# Designing a minibinder against a Verrucomicrobiota SCP2 domain-containing protein

Target sequence: MNALETLIAEAATRRLGGAGRVTALTLGTEDVDVTVELDGQPAPVSFRAEGLRWSVQGGDFRLTFAAARCSLPWLHALLQAWAEKTGRTVTFPDELRFLPLKLRLRRAD

Starting binder, 80 residues: GMSPEEIAAVYLEVAKNPVNRRFKRKYKKAKKKAEEEAKKEKDPERASIDAIAAAILGMIFGAGQEDEIQRTIDEVERQQ

The site combined target helices, including Leu16, Trp74 and Leu78, with hydrophobic strand residues such as Phe47, Val90 and Phe92. Arg15, Asp39, Lys85 and Arg97 supplied charge. The binder engaged it with four helices, the third making most of the contacts.

All structures and changes in binding were computed, not measured. Each round altered the parent, the best design up to that point.

## Round 1: A55S and I60M

In the binder's third helix, Ala55 rested on target Phe92, and Ile60 on target Val34 and Phe47. By the model, the variant was more likely to bind, and it became the parent. Ser55 kept its contact, while Met60 also reached target Val36. A longer, flexible side chain may fit these strands better, though neither substitution was tested alone.

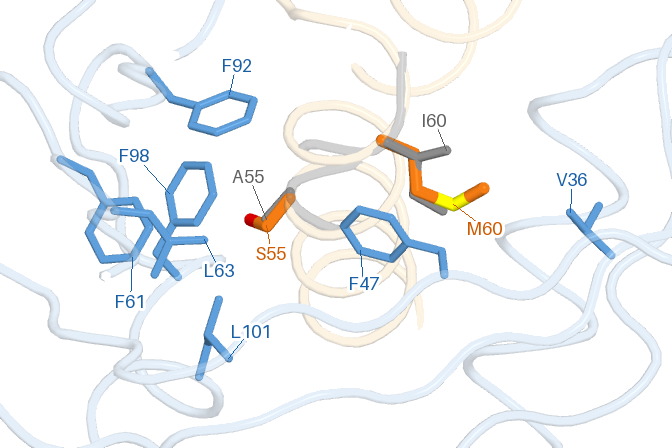
I60M and A55S near target Val36, Phe47 and Phe92, with old side chains gray, new ones orange and target residues blue. Here and below, any dashes link polar atoms that lie close in one sampled model; the text counts only contacts that most of the models share.

## Round 2: E35G and A54G

Binder Glu35, in the second helix, grazed target Arg15, and Ala54 packed against it. The predicted chance of binding fell, so the parent stayed. Gly35 made no steady contact, Gly54 made only faint ones, and binder Asp50 lost its salt bridge to target Arg97. The glycines probably cost both packing and helix stability.

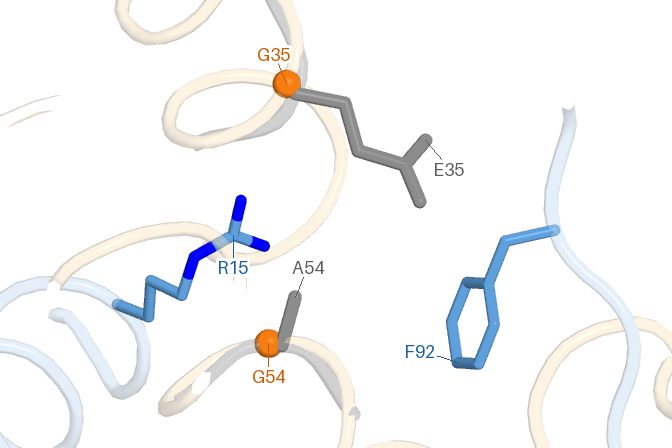
A54G and E35G beside target Arg15 and Phe92.

## Round 3: V10A and F61P

Val10, in the binder's first helix, touched target Ala77 and Ala81, while binder Phe61 lay against target Leu16, Leu38 and Leu75. This pair was far less likely to bind in the model and was dropped. Ala10 kept only Ala77, and Pro61 traded Leu16 and Leu38 for target Leu78 and Leu79. Proline removed a large ring and may have distorted the third helix's end.

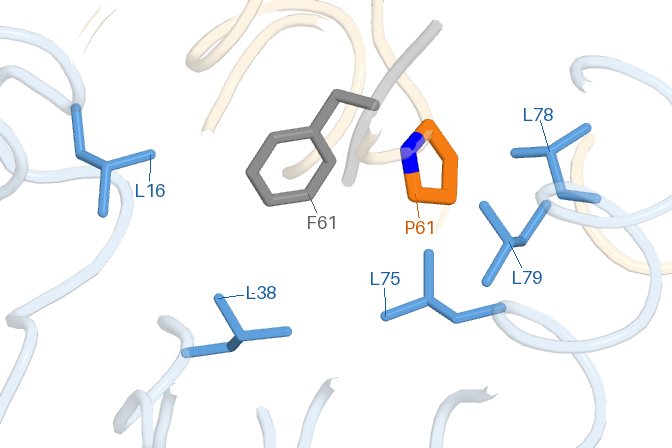
F61P among target Leu16, Leu38, Leu75, Leu78 and Leu79.

## Round 4: M2L and K24E

Met2, in the binder's opening loop, packed on target Ala81 and Glu84, and second-helix Lys24 brushed target Leu78. Binding was predicted to be about as likely as before, and the parent stood. Leu2 touched target Gln80 and Ala81, and Glu24 met target Trp74, apparently exchanging comparable contacts.

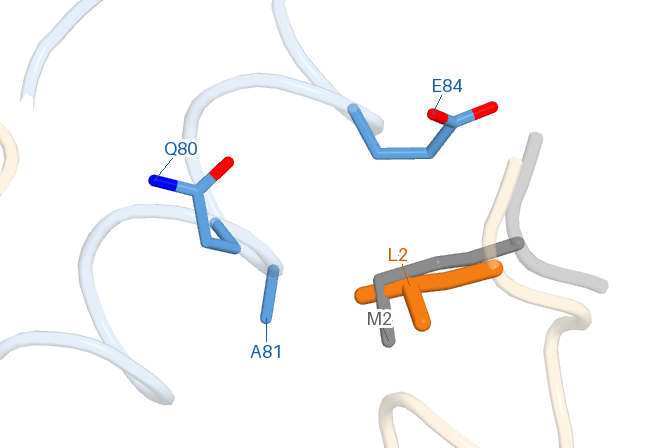
M2L beside target Gln80, Ala81 and Glu84.

## Round 5: A34G and Q65R

Binder Ala34 sat against target Arg15, and Gln65, in the fourth helix, against target Trp82 and Thr86. The model judged the variant less likely to bind, and it was set aside. Gly34 hardly reached Arg15, and Arg65 found no steady partner, so lost packing is a plausible cause.

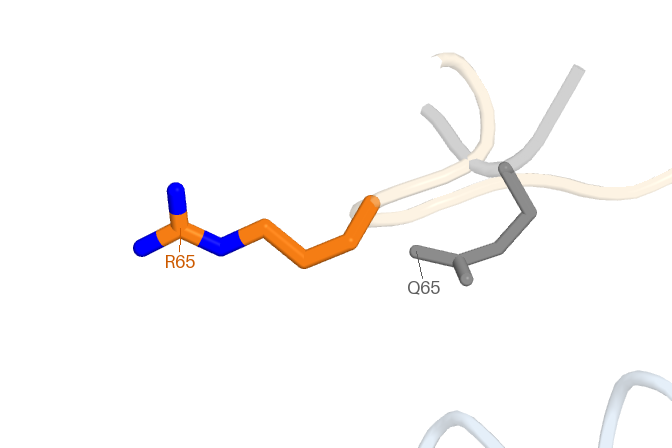
Q65R, with the old binder laid onto the new pose and no target residue close enough to draw.

## Round 6: E35D and A63E

Binder Glu35 only skimmed target Arg15, as loop residue Ala63 did target Val90. The modelled likelihood of binding rose, and both substitutions were carried forward. Asp35 formed a salt bridge with Arg15, while Glu63 lightly touched target Trp82, Val90 and Phe92. The shorter acid may have positioned its charge better, although Glu63 could also have contributed.

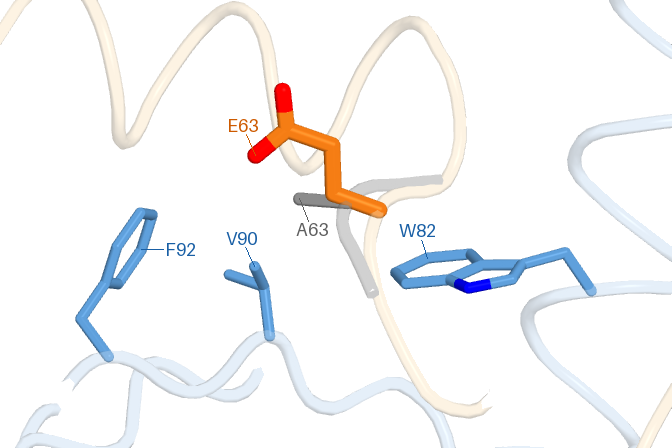
A63E near target Trp82, Val90 and Phe92.

## Round 7: Y11R and E68Q

Binder Tyr11 covered target Leu78 and Ala81, and fourth-helix Glu68 formed a salt bridge with target Lys85. The result was less likely to bind, by the model, and was not kept. Arg11 lost the packing and put positive charge near Lys85, which neutral Gln68 scarcely touched. Attraction had probably given way to repulsion.

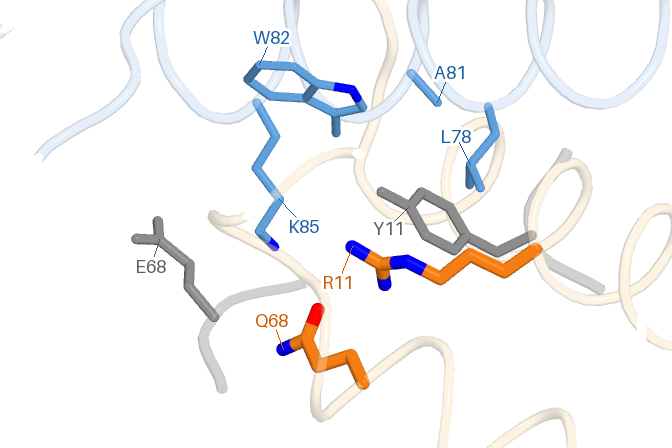
Y11R and E68Q near target Leu78, Ala81, Trp82 and Lys85.

## Round 8: A51T and A53R

In the binder's third helix, Ala51 faced target Arg97 and Phe98, and Ala53 faced target Ala11 and Ala12. The predicted chance of binding dropped sharply, leaving the parent in place. The variant had no reliable pose from which to read contacts. Added bulk, or arginine's charge against a nonpolar patch, may have kept the helix from seating.

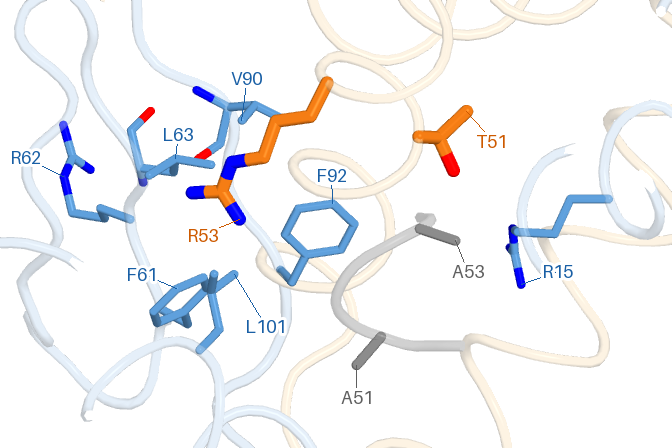
A53R and A51T laid onto the earlier design's pose, with target Arg15, Phe92 and Leu101 among the residues drawn.

## Round 9: F23L and A30R

In the binder's second helix, Phe23 spanned target Ala19, Leu38 and Trp74, and Ala30 touched target Leu16. The model made binding far less likely, and the pair was discarded. Leu23 retained only Trp74. Arg30 kept Leu16 and added a hydrogen bond to target Gly17's backbone, but binder Lys26 lost its bond to target Gly18. Leucine probably could not cover what the ring had.

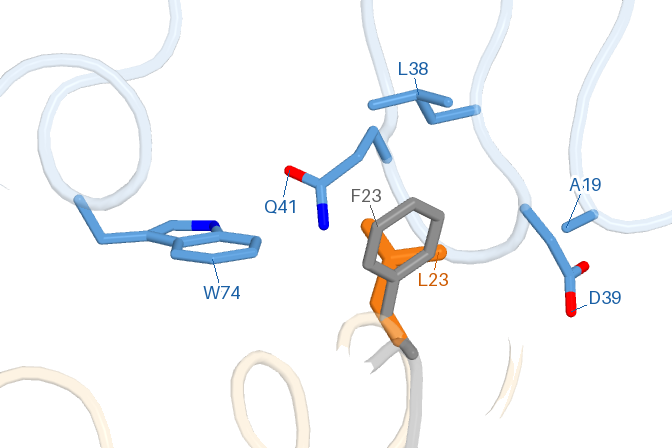
F23L near target Ala19, Leu38, Asp39, Gln41 and Trp74.

## Round 10: K24M and T72V

Binder Lys24 now packed on target Leu78, and fourth-helix Thr72 was hydrogen-bonded to target Lys85. This variant was predicted to be more likely to bind and replaced the parent. Met24 touched both target Trp74 and Leu78, while Val72 had no steady contact. An uncharged chain plausibly suited that hydrophobic patch, though valine's share is unknown.

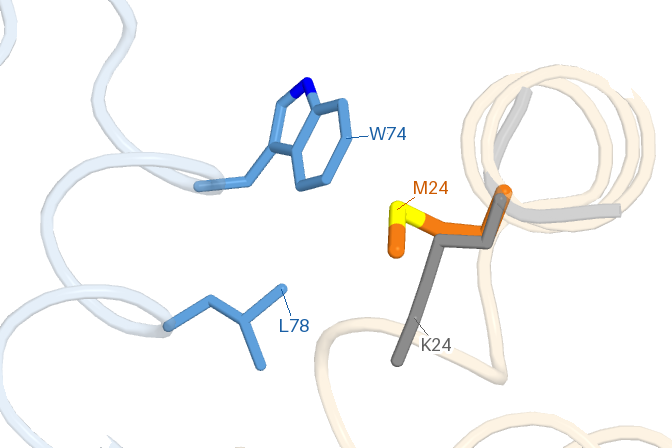
K24M beside target Trp74 and Leu78.

## Round 11: S48W and L57F

Along the binder's third helix, Ser48 met target Arg97 and Pro100, and Leu57 met target Ala12, Arg15 and Leu16. The modelled chance of binding was essentially unchanged, so the parent remained. Both rings kept those contacts, with Trp48 adding target Leu4 and Phe57 adding target Val22. There seemed to be room for bulk but no net benefit.

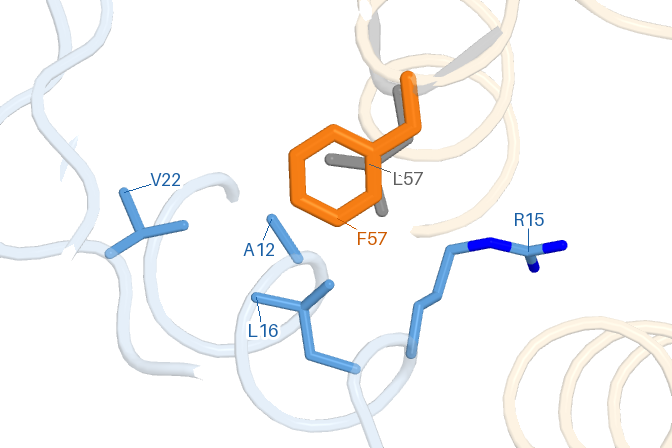
L57F among target Ala12, Arg15, Leu16 and Val22.

## Round 12: A38T and A47Y

Binder Ala38 and Ala47, in the second and third helices, lay just within reach of target Arg97, with Ala38 also near target Arg15. By the model, the variant was much less likely to bind, and it went no further. Thr38 hydrogen-bonded to Arg15, while Tyr47 still only grazed Arg97. These contacts do not explain the drop, though packing shifted elsewhere, including along the binder's first helix.

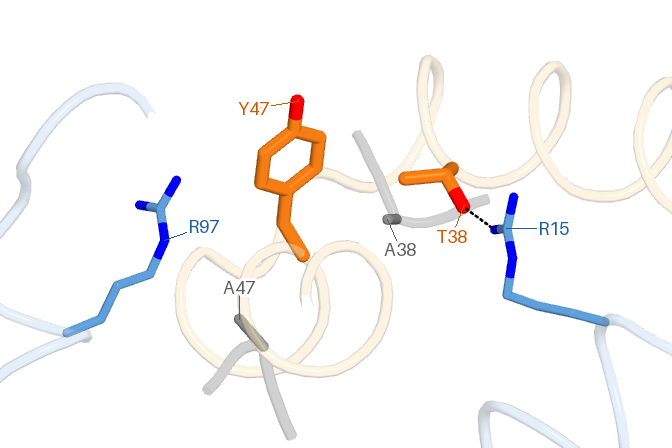
A38T and A47Y near target Arg15 and Arg97.

## Round 13: A54K and G58A

Binder Ala54 packed on target Arg15, and Gly58, a helical turn later, lightly touched target Trp82 and Val90. The prediction showed no real change, and the parent was retained. Lys54 packed on Arg15 and target Phe92 but brought like charges together, while Ala58 settled on Val90. Extra packing may have offset the repulsion.

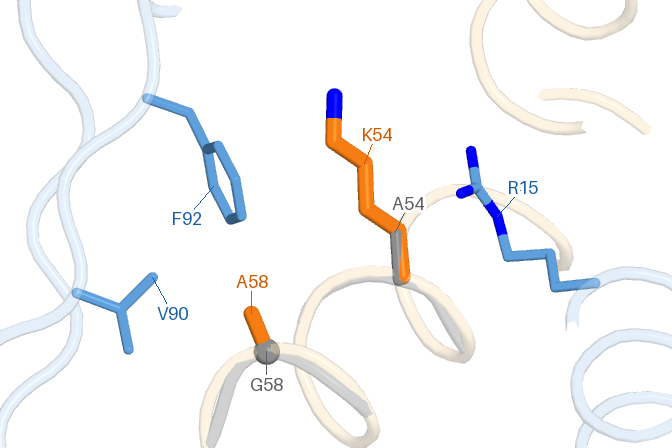
A54K and G58A near target Arg15, Val90 and Phe92.

## Round 14: F23E and D50V

Binder Phe23 lay across target Ala19, Leu38 and Trp74, and Asp50 formed salt bridges with target Arg15 and Arg97. Binding became far less likely in the model, and neither substitution was kept. Glu23 touched target Gly40 and Trp74 and hydrogen-bonded to target Gln41, but left Ala19 and Leu38. Val50 had no steady contact. Losing the ring and both bridges probably outweighed the new bond.

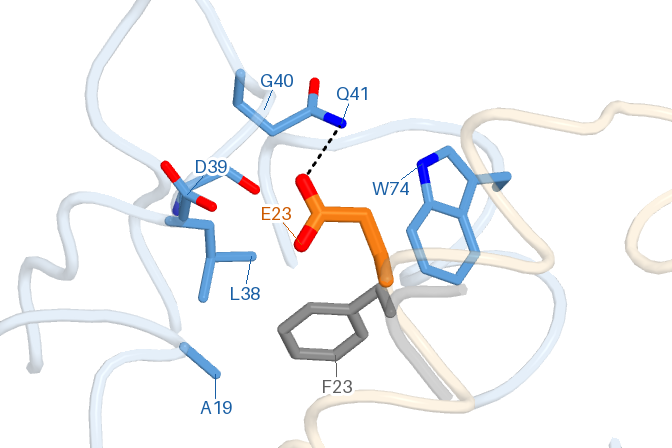
F23E near target Ala19, Leu38, Gly40, Gln41 and Trp74.

## Round 15: A53F and S55T

Binder Ala53 sat on target Ala11 and Ala12, while Ser55 brushed a hydrophobic cluster including target Leu63, Phe92 and Leu101. The model found this pair less likely to bind, so the parent held. Phe53 added target Ile8, and Thr55 packed on those three cluster residues. However, binder Ser48 and Asp50 lost packing on target Arg97 and Arg15, respectively, suggesting that bulk displaced the helix.

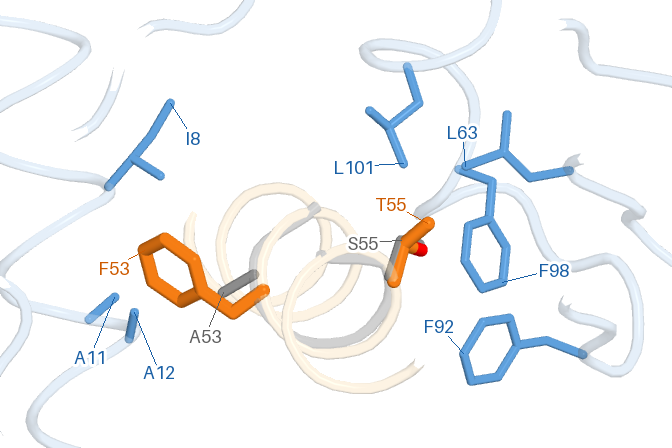
A53F and S55T near target Ile8, Ala11, Ala12, Leu63, Phe92 and Leu101.

## Round 16: G58R and G62A

Binder Gly58 and loop residue Gly62 both skimmed target Trp82, with Gly58 also near target Val90. Predicted binding was far less likely, and the parent was kept. Arg58 packed on target Val90 and Phe92 and hydrogen-bonded to target Thr91's backbone, while Ala62 met target Leu78 and Trp82. Binder Met59 lost target Ala49 and Leu63. Arginine may have crowded this hydrophobic spot, or the loop may have needed glycine's flexibility.

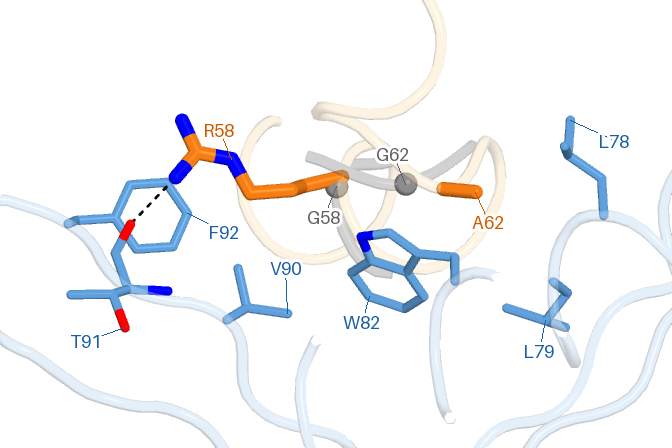
G58R and G62A near target Leu78, Trp82, Val90, Thr91 and Phe92.

## The final design

The best design came from round 10 and carried K24M, E35D, A55S, I60M, A63E and T72V. By the model, it was far more likely to bind than the starting binder, with a confidently predicted interface.

Final sequence: GMSPEEIAAVYLEVAKNPVNRRFMRKYKKAKKKADEEAKKEKDPERASIDAIAASILGMMFGEGQEDEIQRVIDEVERQQ

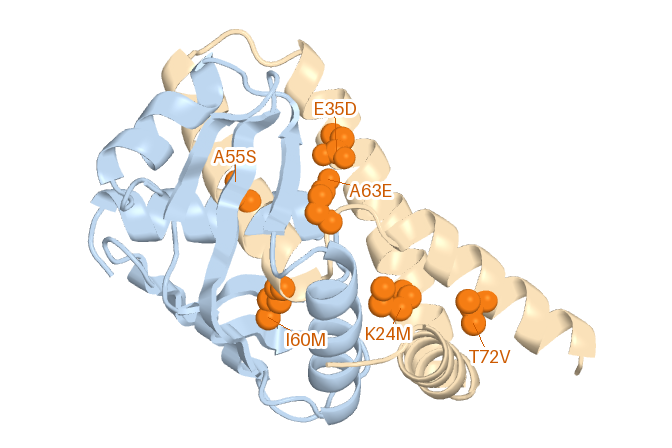
The final complex, with the target pale blue, the binder pale orange and side chains that differ from the start as orange spheres.

## What this target wants

Because substitutions came in pairs, preferences at single positions remain inferences. The predictions favored a hydrophobic third helix, with binder Ile56, Met59 and Met60 on the target's strands and binder Leu57 and Phe61 against target Leu16. They also favored binder Tyr11, Phe23 and Met24, which together covered target Leu38, Trp74 and Leu78.

Acids suited the target's basic residues in the model: binder Asp35 for Arg15, Asp50 for Arg15 and Arg97, and Glu68 for Lys85. Small residues were favored at binder positions 51, 53, 55 and 58, with glycine at 62, while 48 and 57 tolerated rings.

The predictions argued against removing the binder's interface aromatics or acids, putting glycine or proline into its contact helices, and placing arginine against the target's hydrophobic patches or beside its Lys85. New contacts alone did not reliably make predicted binding more likely, especially when existing ones were lost.